Fitting a nanobody to a DUF192 domain-containing protein

How can a binder cover greasy side chains without stranding the charged groups beside them? This site on a DUF192 domain-containing protein from Comamonadaceae poses that problem, mixing aromatic and sulfur-containing residues with glutamates, lysines and arginine. All structures here are computer models, and all binding effects are predicted from them, not measured.

Target sequence: MNLPRLILTLAESRIEALVARSEEDREQGLMECRSLGPDEGMLFVQDEAKEACFWMKDTPLDLSVAFIDEQGRILNVEDMEADSLESKCAAGPARYVLEMRLGWFGEHGIRAGDTIEGLPPLEGVTPPASPAAAA

Starting nanobody: QVQLVESGGGLVRPGGSLRLSCAASGSSLIEYLLGWYRQAPGKQRELVARIDAVGNTNYADSVKGRFTISRDNAKNAVYLQMNSLKPEDTAVYYCNAQRPIPGGEQYWGQGTQVTVSS

The two are predicted to dock like this:
């Protein structure tokens, strides 16, 4: 995968997340991905805050998923089994979704109500750096 | 493209029952997360019930034990059986279908009126 990466901070824990912002990257997600490092994840940046629902079709990893509101607060965390067609939904309007390996949030003492730092700016808000700064 | 058409709404006395139906055309619903939402006058649309592709269900607390969602993939349809209806259940009921993926589109029906009044 050749997606941008960000460092996110949750309490005292640090992770490296692939960032899926475009519709195509969000739809692909971690489908057919066979491994993640212990502190690696994927962050989905939604076009709008909504009560999103996800499944694990064609996703061969067991994951834990955090649904995150516009203020960076975790709404709920769900465990999701590889290849499951079960849907898990945000408990409220989520603007970000963070997928980590199964159990990661619990092992690091992270739960609903906790805040994530380092999240990318929302659409319609000028980023701290120019969009073309790296080009 | 999915088109959803609700039916089965109407006027019913408190304690009565209704069965709502939602038929889909354009695509199979077999992989979709299906749901019923409702909106009373002056209120925001709220979830009533949903059923995922494997048959797991979720209900609003206010309808648990009285309402049952079901799906019939062969008929490309989803149903809501509403028992022990109360005046508070009065609303327009909407069928919803979505693929449970990031960026997945949602489809809504036109709504069917349910009125519970003595």
């Amino acid at each position: 995968m050749n997606l941008p990466r960000l460092i996110l901070t949750l309490a005292e824990s640090r992770i490296e997340a692939l960032v899926a912002r475009s519709e195509e990257d969000r739809e692909q997600g971690l489908m057919e991905c066979r491994s993640l490092g212990p502190d690696e994840g994927m962050l989905f940046v939604q076009d709008e805050a909504k009560e999103a629902c996800f499944w694990m079709k064609d996703t061969p990893l067991d994951l834990s998923v955090a649904f995150i509101d516009e203020q960076g607060r975790i709404l709920n965390v769900e465990d999701m089994e590889a290849d499951s067609l079960e849907s898990k939904c945000a408990a409220g309007p989520a603007r970000y979704v963070l997928e980590m390996r199964l159990g990661w949030f619990g092992e690091h003492g992270i739960r609903a109500g906790d805040t994530i730092e380092g999240l990318p700016p929302l659409e319609g808000v000028t980023p701290p750096a120019s969009p073309a700064a790296a080009a | 493209q999915v088109q959803l058409v609700e039916s089965g709404g109407g006027l019913v006395r408190p304690g009565g029952s209704l069965r709502l139906s939602c038929a889909a055309s354009g695509s199979s619903l077999i992989e979709y997360l299906l749901g019923w939402y409702r909106q009373a006058p002056g209120k925001q649309r709220e979830l009533v019930a949903r059923i995922d592709a494997v048959g797991n269900t979720n209900y609003a607390d206010s309808v648990k034990g009285r309402f049952t969602i079901s799906r019939d993939n062969a008929k490309n349809a989803v149903y809501l059986q509403m028992n022990s209806l109360k005046p508070e259940d009065t609303a327009v009921y909407y069928c919803n279908a979505q693929r449970p993926i990031p960026g997945g589109e949602q489809y809504w029906g036109q709504g069917t009126q349910v009125t519970v009044s003595s």

Numbering is sequential along each chain, without an antibody numbering scheme. Every replacement is in the nanobody, and each variant is built on and compared with the incumbent, the best design so far.

What does Gln98 to Met do in CDR3, the third binding loop?

Prediction: The modelled interface improves. Glutamine only grazes target Cys53, whereas methionine rests against it. A flexible, nonpolar thioether probably suits this sulfur-containing neighbor better than an amide does. Binder Arg99 also gains a salt bridge to target Glu27, although binder Pro100 and Ile101 lose some packing. Met98 is carried forward.

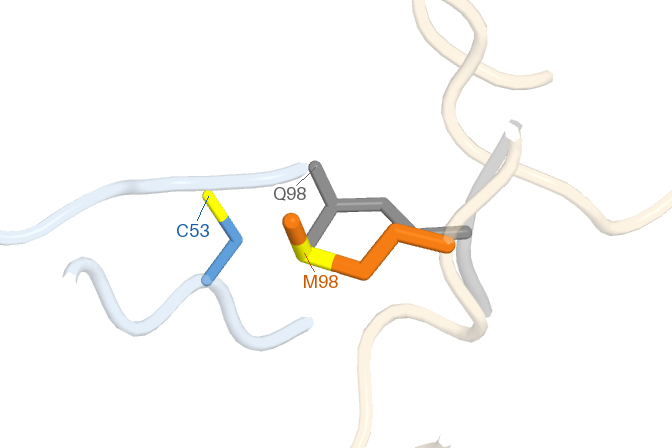
Gln98 to Met beside target Cys53, with the old side chain gray, the new one orange and target residues blue. Throughout, dashed lines are the polar contacts of just the one model drawn; the text follows the consensus of the predictions, so the two can differ.

Next door, what follows from Arg99 to Asn?

Prediction: This replacement is expected to hurt. Short, neutral asparagine gives up the salt bridge to target Glu27 and finds no lasting partner. A new backbone hydrogen bond from binder Pro102 to that glutamate apparently does not compensate. Arg99 stays.

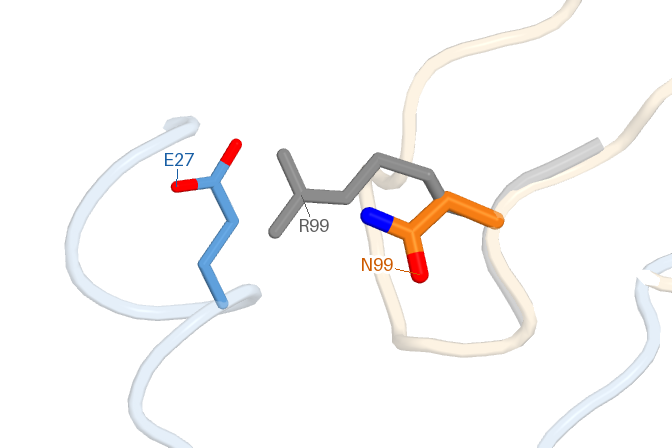
Arg99 to Asn, with target Glu27.

How does Leu33 to Phe in CDR1 fare alongside Ile101 to Val in CDR3?

Prediction: The variant is predicted to bind much more weakly, and is dropped. In the incumbent, Leu33 lies against target Cys53 and Ser87, and Ile101 against target Glu27. The variant cannot be placed reliably on the target. A rigid ring may crowd position 33, but no dependable contacts confirm this.

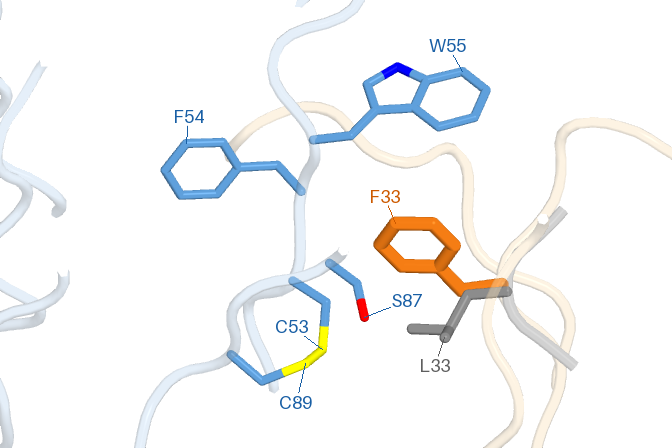
Leu33 to Phe, with target Cys53, Trp55 and Ser87.

What about Asn56 to His in CDR2, with Pro100 to Tyr and Pro102 to Ile in CDR3?

Prediction: The combination is computed to be highly unfavorable, and is discarded. Asn56 originally hydrogen-bonds to target Glu86, Pro100 meets target Trp55 through packing and a backbone hydrogen bond, and Pro102 touches target Phe44 and Phe54. Removing both prolines could loosen the loop, though the variant's position is too uncertain to establish a cause.

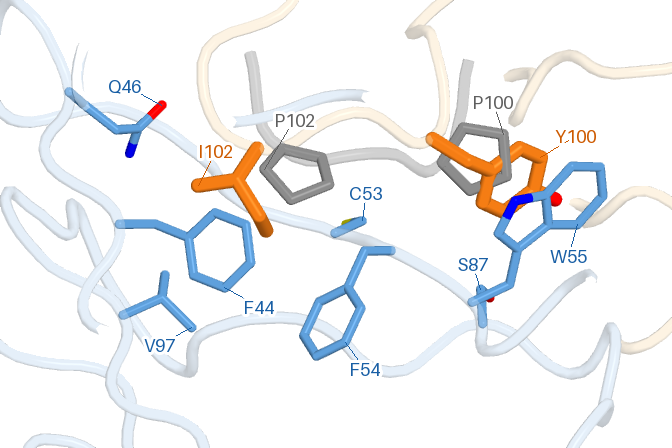
Pro100 to Tyr and Pro102 to Ile, with target Phe44, Phe54 and Trp55.

What happens with Glu31 to Arg in CDR1, plus Arg50 to Gln and Asp52 to Leu in CDR2?

Prediction: The modelled interface deteriorates sharply, so the incumbent stands. Binder Glu31 normally pairs with target Lys57, binder Arg50 with target Glu51, and binder Asp52 with the backbone of target Ser87. The new side chains cannot reproduce those salt bridges or that hydrogen bond, and Arg31 could repel the lysine. No trustworthy binding arrangement emerges, and the blame cannot be divided.

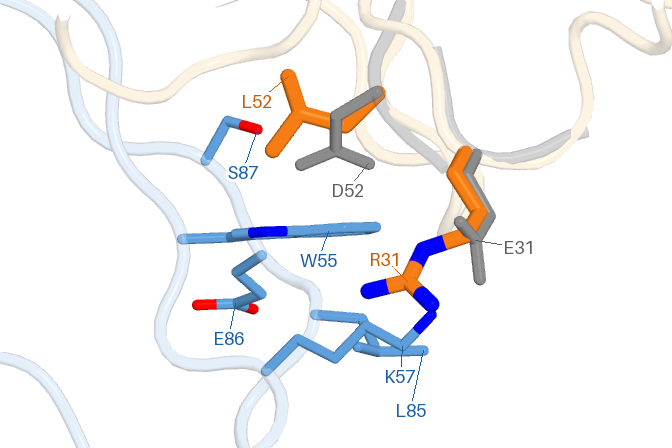
Glu31 to Arg and Asp52 to Leu, laid onto the incumbent's pose, with target Trp55, Lys57 and Ser87.

Within CDR3, what comes of Ile101 to Val with Gln106 to Asn?

Prediction: Expected binding is about the same, and neither is kept. Val101 still touches target Glu27 and adds a backbone hydrogen bond to target Cys53, while position 106 has no consistent contact either way. Binder Arg99 loses its salt bridge, so gains and losses may cancel.

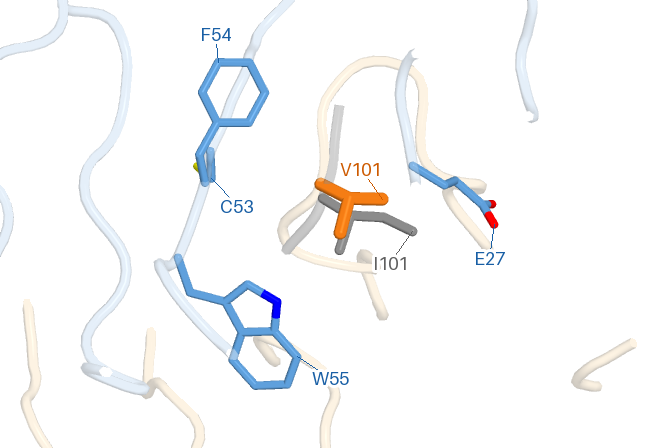
Ile101 to Val, with target Glu27 and Cys53.

Suppose Ile101 to Val is paired with Pro102 to Tyr?

Prediction: The modelled interface holds roughly level, leaving the incumbent in place. Tyrosine keeps proline's contacts with target Phe44 and Phe54, reaches target Arg26, Gln46, Ala52 and Val97, and hydrogen-bonds to the backbone of target Arg95. Val101 trades target Glu27 for a backbone bond to target Cys53, and the binder's Arg99 bridge disappears. A broader footprint does not guarantee tighter predicted binding.

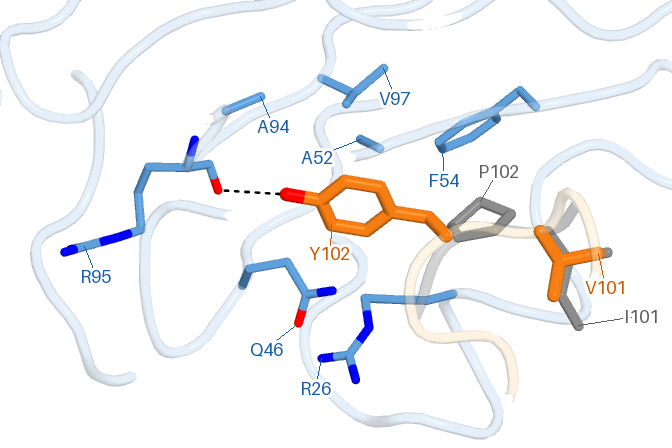
Ile101 to Val and Pro102 to Tyr, with target Arg26, Phe54, Arg95 and Val97.

What is the effect of Ala53 to Gly in CDR2 with Met98 to Trp in CDR3?

Prediction: Weaker binding is predicted, and both are rejected. Alanine only brushes target Trp55 and Leu85, while glycine makes a backbone hydrogen bond to the latter. Tryptophan spreads from target Cys53 onto Glu51 and Ala52. However, binder Glu31 stops packing against target Trp55, and binder Arg99 loses its bridge. The bulky ring may displace its neighbors, or glycine may make CDR2 too flexible.

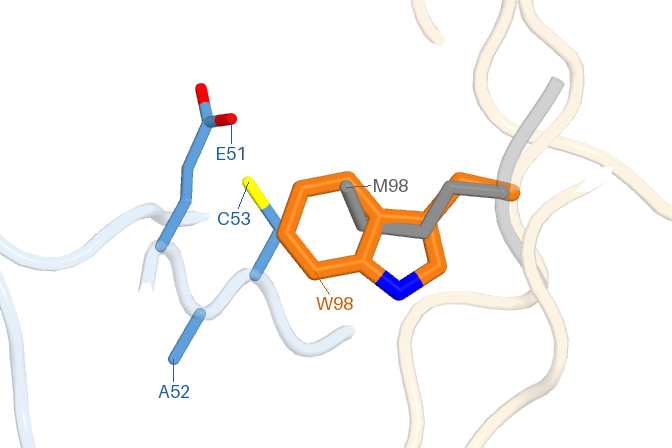
Met98 to Trp, with target Glu51, Ala52 and Cys53.

What does Pro102 to Tyr do alone?

Prediction: There is little computed change, and proline stays. The ring adds target Arg26 and Val97 to the existing contacts with target Phe44 and Phe54. That extra packing may merely offset the loss of proline's rigidity.

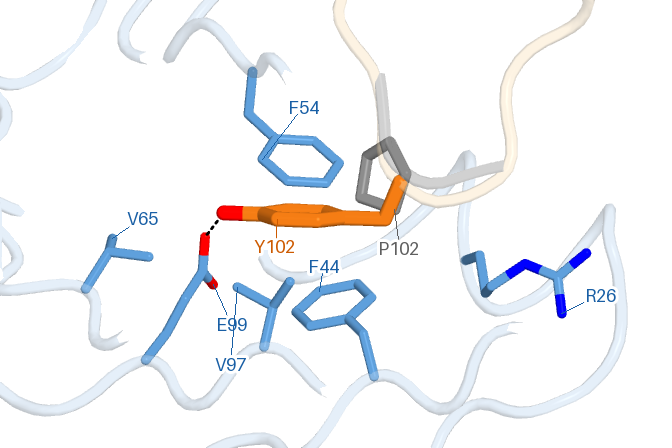
Pro102 to Tyr, with target Arg26, Phe44, Phe54 and Val97.

How does the design respond to Asp52 to Tyr with Pro102 to Phe?

Prediction: The pair is expected to hurt, and is set aside. Tyr52 leans on target Ser87 and Cys89 but loses aspartate's hydrogen bond, and binder Val54 and Asn56 lose contact with target Glu86. Phe102 leaves target Phe54 for a wider patch including target Phe44, Tyr96 and Val97. Disruption of CDR2 is a plausible cause, though neither replacement is isolated.

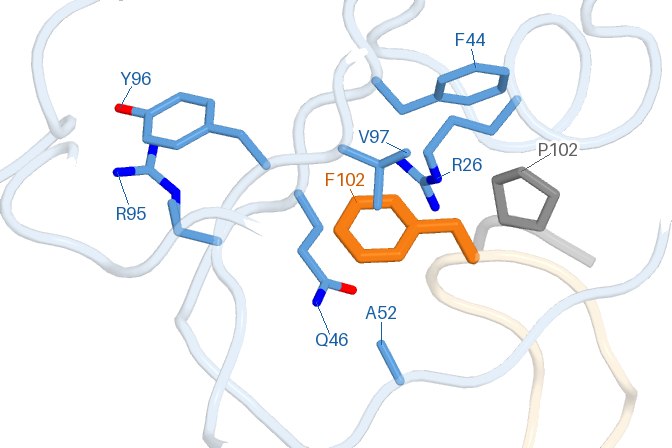
Pro102 to Phe, with target Arg26, Phe44, Tyr96 and Val97.

And Ile101 to Val by itself?

Prediction: The replacement is computed to be about neutral, and is not adopted. Valine retains target Glu27 and adds the backbone bond to target Cys53. This tolerance suggests that Phe33 was the likelier problem in their earlier pairing.

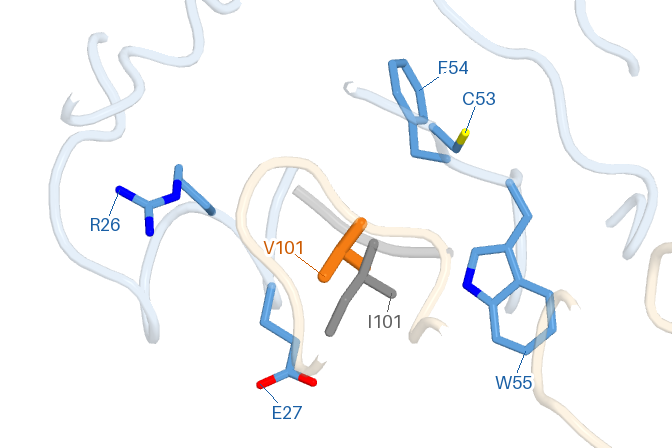
Ile101 to Val, with target Glu27, Cys53 and Trp55.

What results from Leu33 to Val in CDR1 with Val54 to Ile in CDR2?

Prediction: This variant is predicted to bind more tightly. Val33 keeps target Cys53 but releases Ser87, while Ile54 covers target Leu85 and Glu86, as valine did. Binder Met98 gains target Ala52, binder Pro100 regains target Cys53, and the backbone of binder Gly104 hydrogen-bonds to target Lys50. Binder Asn56 loses its hydrogen bond. Trimming one nonpolar side chain and extending another may let the loops settle closer. Both replacements enter the incumbent.

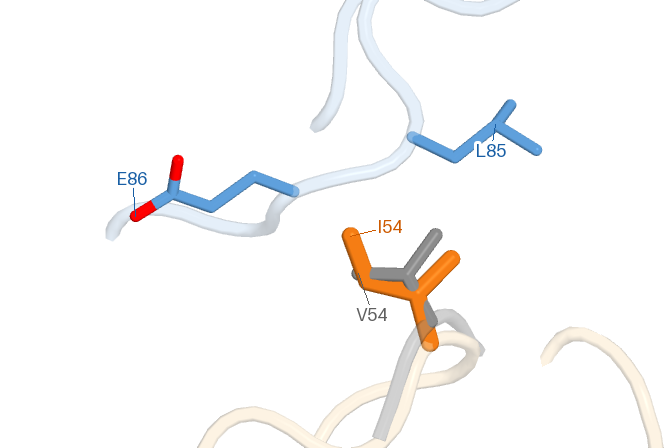
Val54 to Ile, with target Leu85 and Glu86.

On this background, what does Ile101 to Val do?

Prediction: Computed binding scarcely moves, so isoleucine remains. Valine leaves target Glu27 and only skims target Cys53, Phe54 and Trp55, while binder Pro100 slips off that cysteine. Position 101 seems to depend little on its exact contacts.

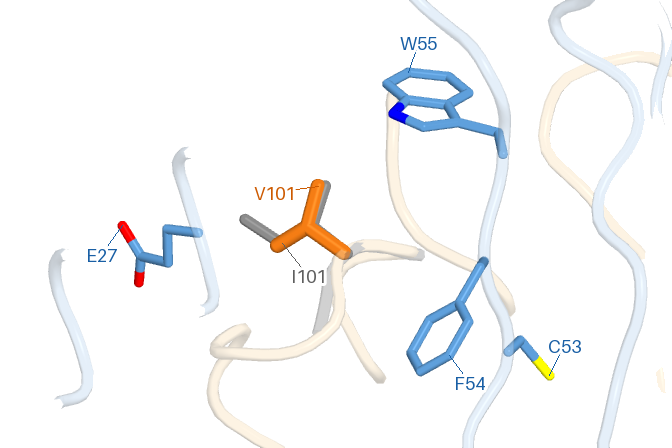
Ile101 to Val, with target Glu27, Cys53, Phe54 and Trp55.

What if Asn56 to Thr accompanies Ile101 to Val and Pro102 to Tyr?

Prediction: The modelled interface improves. Threonine packs against target Glu86, which asparagine now hardly reaches, and position 101 shifts from target Glu27 to Glu23. Tyr102 retains target Arg26, Phe44 and Phe54, adds Val97, and hydrogen-bonds to target Glu99 and, through its backbone, to target Glu23. These gains apparently outweigh lost contacts at binder Pro100 and Gly104. All three are kept. The CDR3 pair was neutral earlier, so Thr56, the changed background or their combination could be responsible.

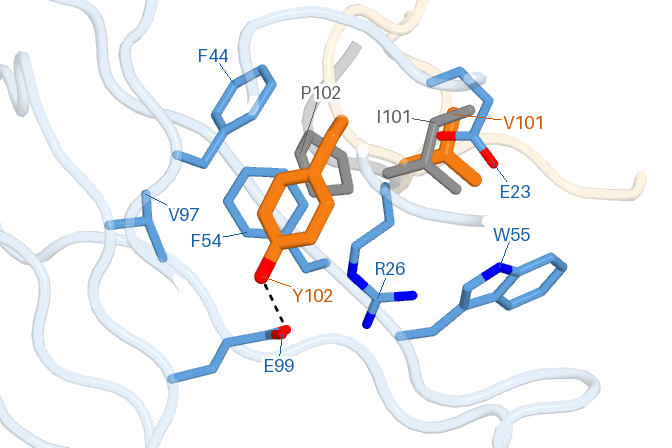
Ile101 to Val and Pro102 to Tyr, with target Glu23, Arg26, Phe44, Phe54 and Glu99.

What does Asp52 to Gly do in CDR2?

Prediction: It is computed to be strongly unfavorable. Glycine loses both the packing against target Ser87 and the hydrogen bond to its backbone. Binder Val101 and Tyr102 also lose target Glu23, suggesting that aspartate helps position the whole nanobody. Asp52 stays.

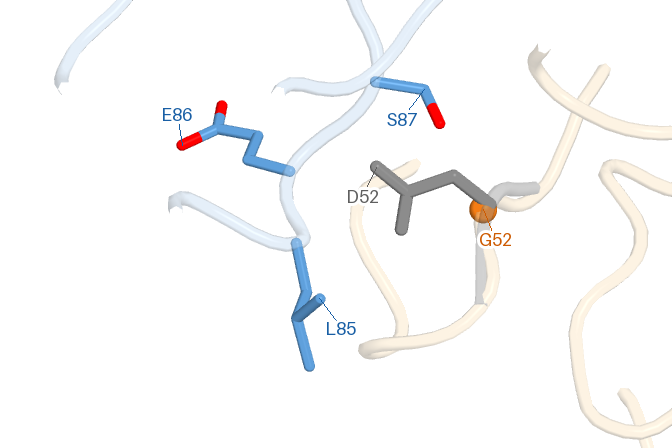
Asp52 to Gly, with target Leu85, Glu86 and Ser87.

What comes of Val33 to Leu, Ala53 to Val and Tyr102 to Pro together?

Prediction: Much weaker binding is expected, and none is kept. Leu33 still meets target Cys53, and Val53 presses against target Trp55 and Leu85. Pro102 keeps target Phe44 and Phe54 and gains a backbone bond to target Arg26, but gives up target Glu23, Val97 and Glu99. Lost tyrosine contacts and crowding at binder positions 33 and 53 could each contribute.

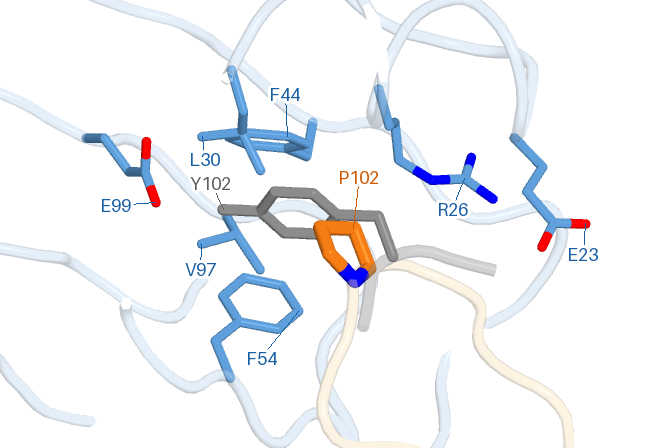
Tyr102 to Pro, with target Glu23, Arg26, Phe44, Phe54 and Glu99.

The best design carries Val33, Ile54, Thr56, Met98, Val101 and Tyr102. Its interface is modelled confidently, and it is predicted to bind far more tightly than the starting nanobody.

Best sequence: QVQLVESGGGLVRPGGSLRLSCAASGSSLIEYVLGWYRQAPGKQRELVARIDAIGTTNYADSVKGRFTISRDNAKNAVYLQMNSLKPEDTAVYYCNAMRPVYGGEQYWGQGTQVTVSS

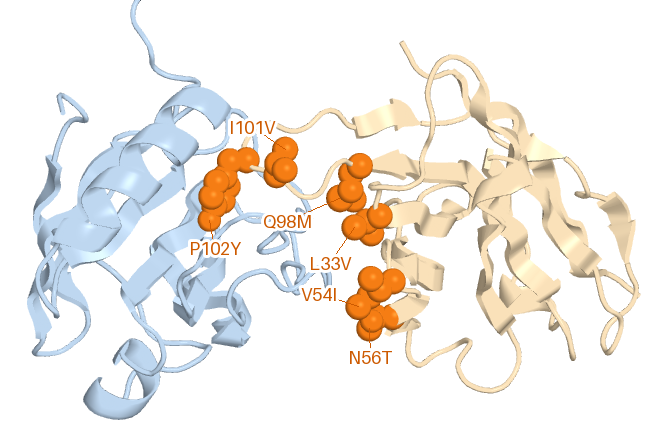
The whole final complex, with the target pale blue, the binder pale orange and side chains that differ from the start as orange spheres.

The predictions favor moderately sized nonpolar side chains around target Cys53, supplied by binder Met98 and Val33, with binder Ile54 and Thr56 against the target's Leu85 and Glu86. Binder Pro100 holds target Trp55, and Tyr102 offers a ring to target Phe44 and Phe54 and a hydrogen bond to target Glu99, although tyrosine alone brings no clear gain. Position 101 accepts isoleucine or valine.

Among polar contacts, the clearest predicted need is binder Asp52 bonding to the backbone of target Ser87. The models also favor keeping binder Glu31 opposite target Lys57, binder Arg50 opposite target Glu51, and arginine over asparagine at binder position 99, even though its salt bridge comes and goes. They argue against removing Asp52 and, less firmly because those replacements come in groups, against large rings at binder positions 33, 52, 98 and 100.